Scientist: The target is a bacterial SnoaL-like domain-containing protein.

Target sequence: MTADRQELLRSLYAAFNARDIDTVVAAMSPDVDWPNGWQGGRVVGHEAVRRNWERQWAEIRPTVRPTAFSEREDGSLEVTVHQVVRDPSGALLDRTDVRHVYAFDGDLVGRMDVET

Starting minibinder sequence: GPLTPEELADIDRFVELVRKFYETGSLTDEERAFAIRVARAIMEELAPEVGRYLLILARAFLKSQQ

Colleague: Every structure and binding outcome here comes from computation, not from experiment.

Scientist: What does R59K do in the binder's third helix?

Colleague: It is predicted to be tolerated, with binding about unchanged. Arginine forms a salt bridge with target D94, while lysine keeps the charge but finds no lasting partner. That suggests the bridge contributes little. The starting sequence remains the working design.

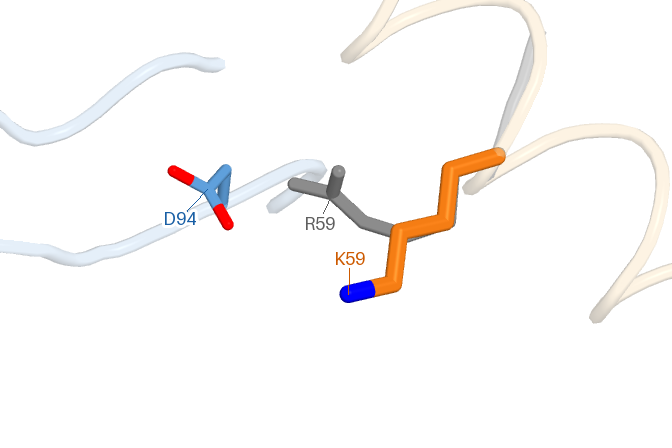
R59K beside target D94, with the old side chain gray, the new one orange and the target residue blue. Dashes in these pictures mark polar contacts in a single prediction; the text counts only contacts that most of the models share.

Scientist: What about I56V with L57M, in the same helix?

Colleague: This mutant is a poorer predicted binder and is set aside. Valine still meets target V85, L93 and D94, though with one carbon fewer. Methionine stays against target W38 but trades target I60 for E59. Either change could loosen the hydrophobic packing.

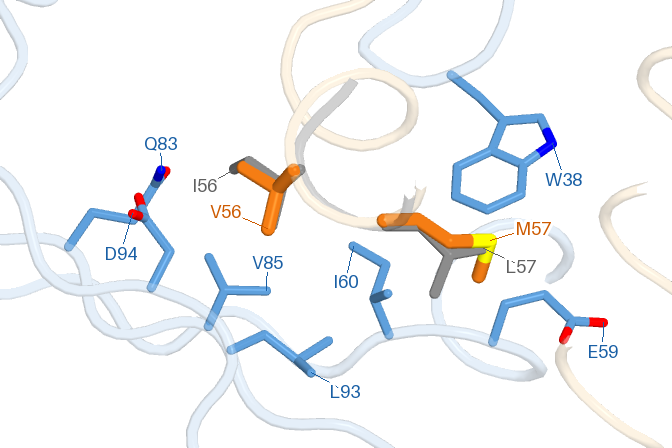
I56V and L57M with target W38, E59, I60, V85, L93 and D94.

Scientist: And E49S in the second helix, together with L57F?

Colleague: The pair is predicted to improve binding. Serine, like the glutamate before it, only grazes target Q39 and G40. Phenylalanine keeps leucine's contacts with target W38 and I60 and also reaches E59, while binder L3 now rests against target Q39. The ring may fill this surface better, but neither mutation can be credited alone. Both enter the working design.

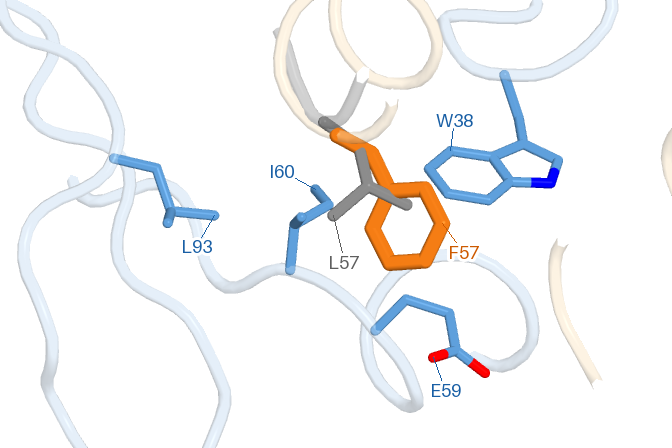
L57F among target W38, E59, I60 and L93.

Scientist: How does D12Y fare in the first helix?

Colleague: The mutant is predicted to bind more weakly. Aspartate's salt bridge with target R55 gives way to a hydrogen bond from tyrosine to target Q39, and binder L3 loses its contact with that glutamine. The neutral hydrogen bond apparently does not repay those losses, so D12 stays.

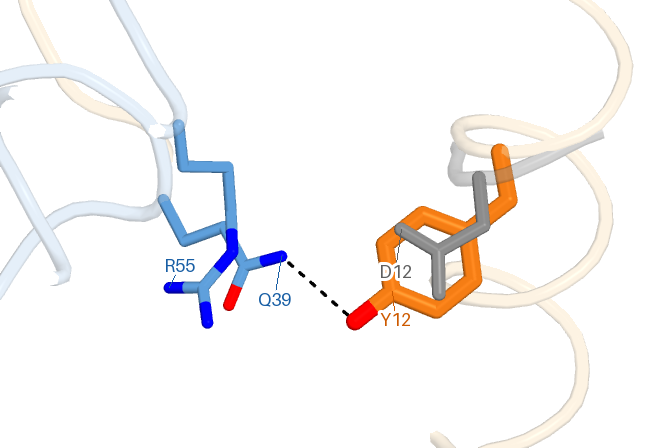
D12Y with target Q39 and R55.

Scientist: What happens with A60I, in the third helix?

Colleague: It is predicted to be severely damaging. Alanine just brushes target L93, whereas isoleucine packs against it. The added contact does not explain the drop, although a bulky, branched side chain may be awkward to accommodate here. The working design keeps alanine.

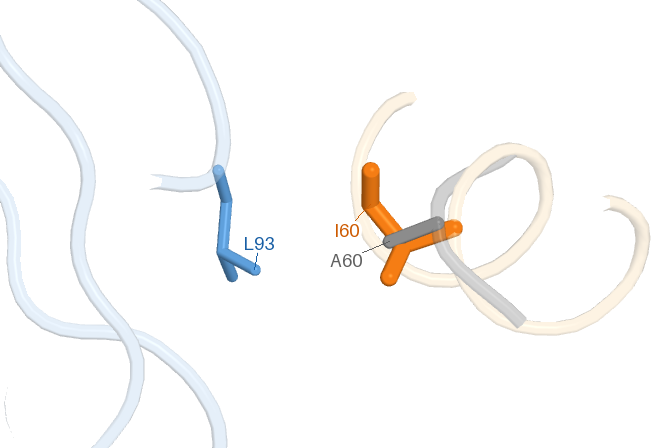
A60I next to target L93.

Scientist: Suppose V15R in the first helix comes with R52H in the third?

Colleague: That mutant is less likely to bind, by the model. Arginine at 15 retains contact with target W38 and E59 and adds a salt bridge to E59. Histidine keeps the backbone hydrogen bond to target G37 and touches V114. Binder L54 gains a backbone bond to G37, and binder A60 closes on target L93. However, binder D12, Y53 and L3 lose their contacts with target R55, W38 and Q39, respectively. Those losses may outweigh the gains, and neither mutation is kept.

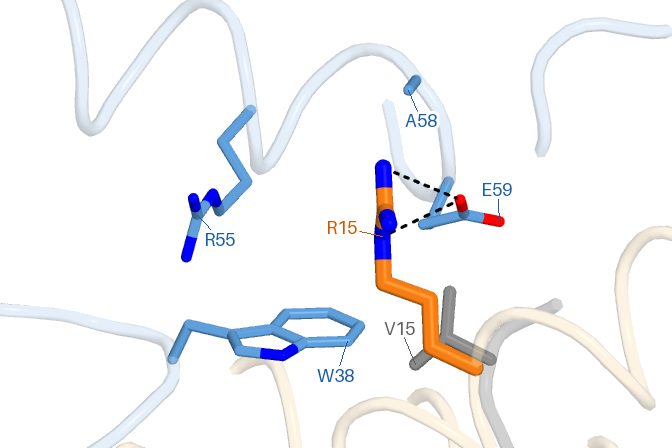
V15R with target W38, R55, A58 and E59.

Scientist: What of L54F and I56V, both in the third helix?

Colleague: Together they are predicted to impair binding greatly, and both are dropped. Phenylalanine still lies against target W38 and gains a backbone hydrogen bond to G37. Valine holds target V85 and D94 but loses L93, which binder A60 now meets. In addition, binder V15 leaves target W38, and binder L3 and L8 leave target Q39. Perhaps the larger ring displaces the first helix, though the valine may share the blame.

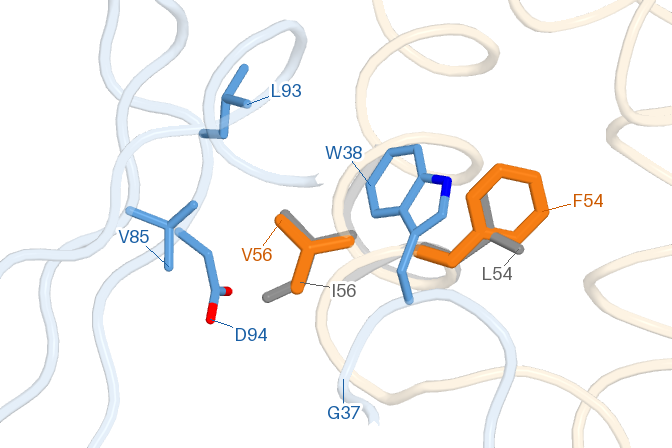
L54F and I56V with target G37, W38, V85, L93 and D94.

Scientist: And L54V by itself?

Colleague: It is a far poorer predicted binder. Valine still contacts target W38, binder A60 gains target L93, and binder L3 loses target Q39. Such small shifts hardly account for so large a fall. Valine is shorter and less comfortable in a helix, so leucine's shape probably matters, and L54 is retained.

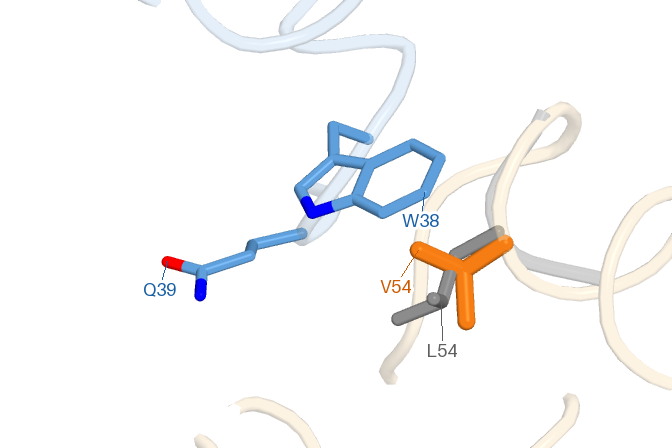
L54V beside target W38 and Q39.

Scientist: What do the neighbouring mutations Y53S and L54D give?

Colleague: A mutant far less likely to bind, by the model, and one that cannot be placed reliably on the target. In the working design, Y53 lies among target G37, W38, Q56, I60, P62, Q83 and V85, hydrogen bonding to Q83 and, through its backbone, to G37. Serine removes that ring, while aspartate puts a charge where leucine covers W38. Both plausibly undermine this largely nonpolar patch, and neither is kept.

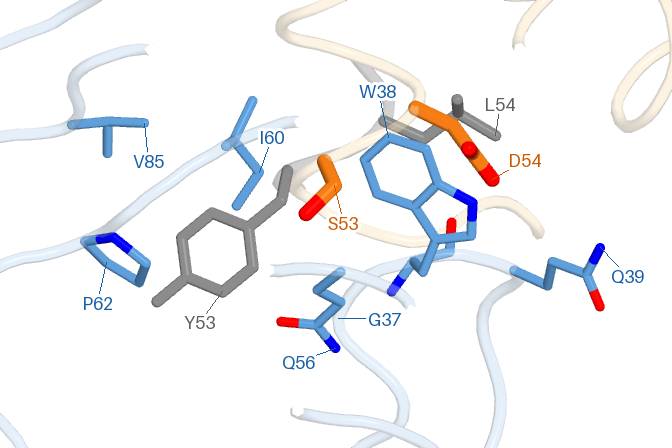
Y53S and L54D laid onto the working design's pose, near target G37, W38, I60, P62 and V85.

Scientist: How about I56F with R59H?

Colleague: This mutant is predicted to bind much more weakly, and its position on the target is too uncertain to describe new contacts. Isoleucine originally fits against target V85, L93 and D94, and arginine pairs with D94. Since R59K gives up that bridge harmlessly, the bulky phenylalanine is the likelier culprit, but histidine is not cleared. The working design is unchanged.

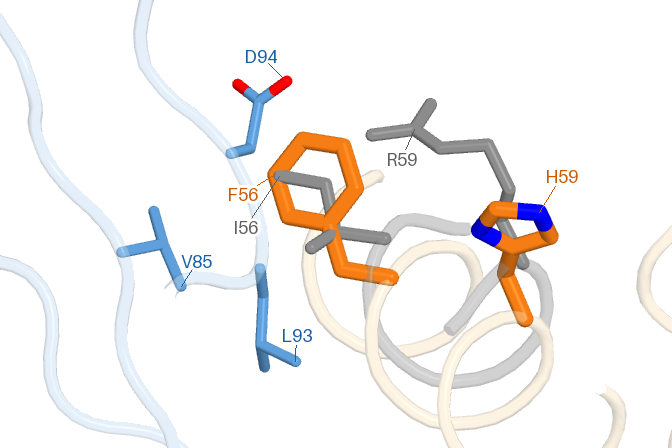
I56F and R59H with target V85, L93 and D94.

Scientist: What about G51M, in the loop before the third helix, with Y53L?

Colleague: The combination is predicted to be highly damaging, and no dependable bound arrangement emerges. Glycine normally makes a backbone hydrogen bond to target W38 and may allow a turn that methionine resists. Leucine lacks both tyrosine's broad ring and the hydroxyl suited to target Q83. Either could be responsible, and both are discarded.

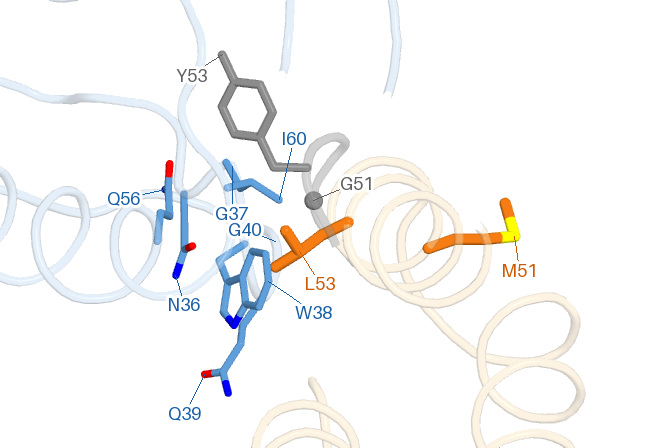
G51M and Y53L laid onto the working design's pose, near target G37, W38, Q39, Q56 and I60.

Scientist: Back in the first helix, what does V15L do?

Colleague: It is predicted to impair binding sharply, so valine stays. Leucine touches the same target residues, W38 and E59, while binder A60 gains target L93 and binder L3 loses target Q39. These contacts leave the result unexplained, though room for a longer side chain may be limited.

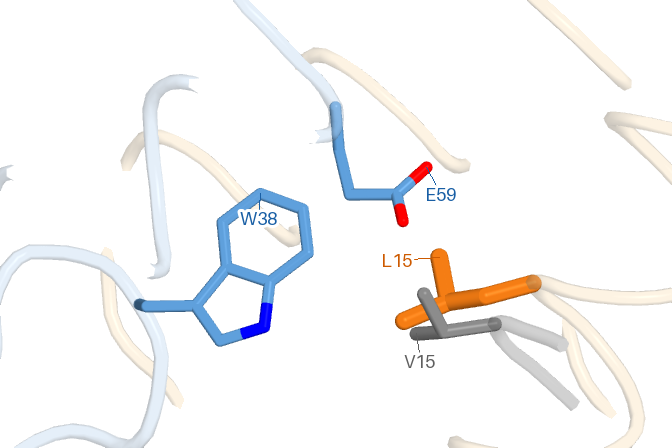
V15L against target W38 and E59.

Scientist: And Y22R, farther along that helix?

Colleague: This mutant is predicted to bind more tightly. The tyrosine has no persistent target contact in the working design. Arginine forms a salt bridge with target E59, hydrogen bonds to the backbone of A58 and lies against D87 and P88. Binder R52 also gains target T116, and binder A60 settles on target L93. A long, positive side chain seems well matched to this acidic part of the target. Y22R joins the working design.

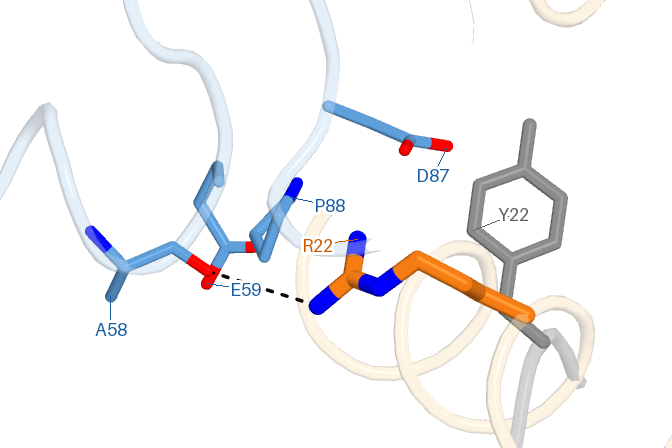
Y22R with target A58, E59, D87 and P88.

Scientist: From there, what follows from S49N and F57N?

Colleague: The result is a poorer predicted binder, which is not carried forward. Position 49 still only skims target Q39 and G40. Asparagine at 57 touches target W38 and I60 but no longer E59, and binder L8 loses target Q39. A small polar amide is probably a poor partner for tryptophan and isoleucine, although the two mutations are not separated.

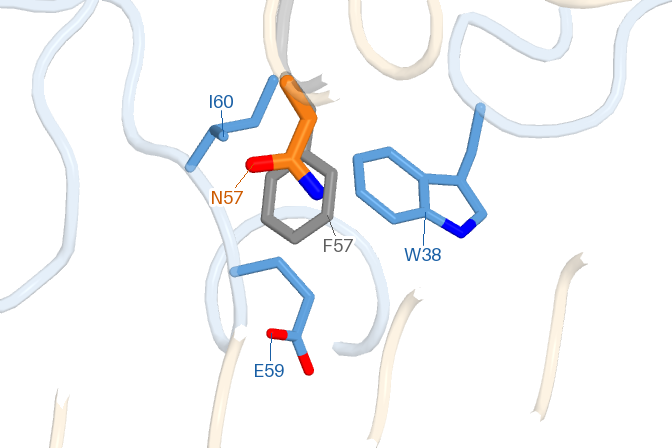
F57N with target W38, E59 and I60.

Scientist: What about L8Q in the first helix, paired with R52I?

Colleague: They are predicted to be tolerated, without any clear gain, so the working design stands. Glutamine barely reaches target Q39, which leucine packs against. Isoleucine gives up arginine's contacts with target V114 and T116 but preserves the backbone hydrogen bond to G37. The lost side-chain contacts appear dispensable.

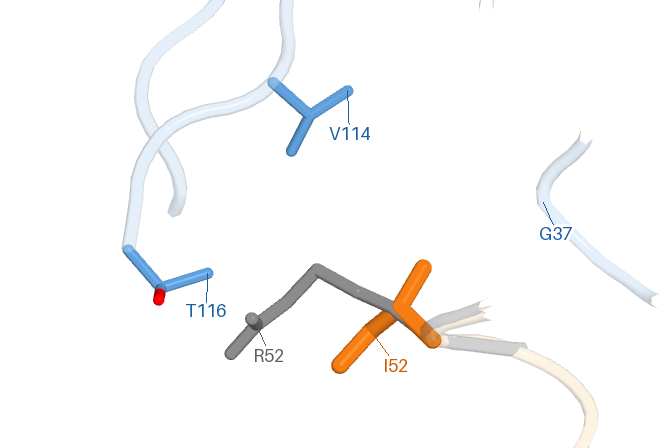
R52I with target G37, V114 and T116.

Scientist: And R52N alone?

Colleague: The mutant is about as likely to bind, by the model. Again the contacts with target V114 and T116 disappear while the bond to G37 survives. This position seems to work mainly through its backbone, which would explain why both polar and nonpolar replacements fit. Arginine remains.

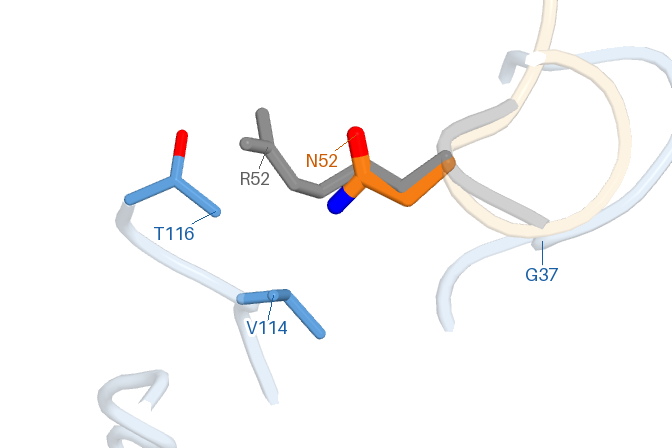
R52N with target G37, V114 and T116.

Scientist: What if R52I is combined with F57L?

Colleague: Predicted binding is about the same, and neither mutation is adopted. Isoleucine again keeps only the backbone bond to target G37. Leucine, the starting residue at 57, covers target W38 and I60 but loses E59. Phenylalanine therefore seems unnecessary in this setting, which is another reason not to credit it alone for the earlier gain with E49S.

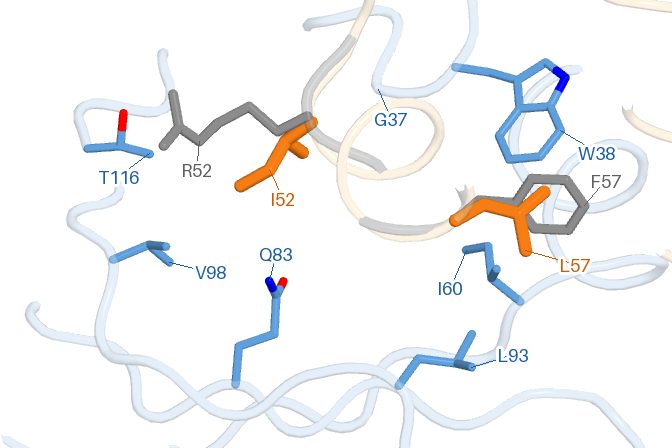
R52I and F57L with target G37, W38, I60, L93 and T116.

Scientist: Which design is best overall?

Colleague: The working design carrying Y22R, E49S and L57F. It is a far better predicted binder than the start, and its interface is modelled with confidence.

Final sequence: GPLTPEELADIDRFVELVRKFRETGSLTDEERAFAIRVARAIMEELAPSVGRYLLIFARAFLKSQQ

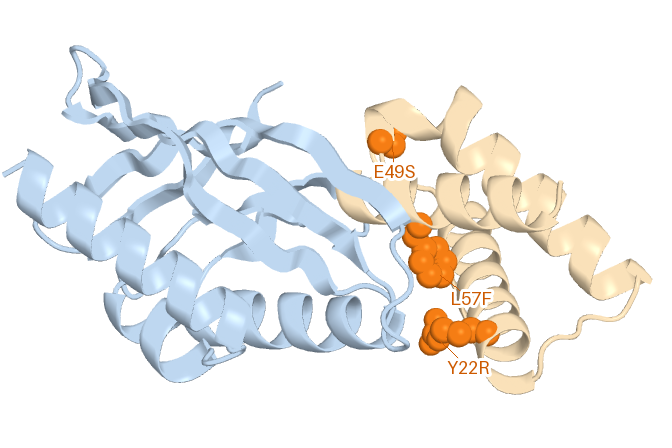
The whole final complex, with the target pale blue, the binder pale orange and the side chains of Y22R, E49S and L57F as orange spheres.

Scientist: So what does this target want from a binder?

Colleague: The predictions favor backbone hydrogen bonds from binder residues 51 to 54 to target G37 and W38, surrounded by closely fitted nonpolar side chains. On the binder, that means valine at 15 and leucine at 54 against target W38, phenylalanine or leucine at 57 over target W38 and I60, and a small alanine at 60 beside target L93. Glycine at 51, tyrosine at 53 reaching target Q83, and isoleucine at 56 against target V85 and L93 also look preferred, though that evidence comes from paired mutations.

Around this core, the predictions favor complementary charges: arginine at binder 22, joining binder R19 at target E59, and aspartate at 12 near target R55, although that salt bridge is not seen in the final complex. Binder positions 8, 52 and 59 appear more forgiving. The models argue against extra bulk at 15 or 60, reshaping 54 or 56, and small polar or charged replacements at 53, 54 or 57. Even conservative swaps next to target W38 can carry a large predicted cost.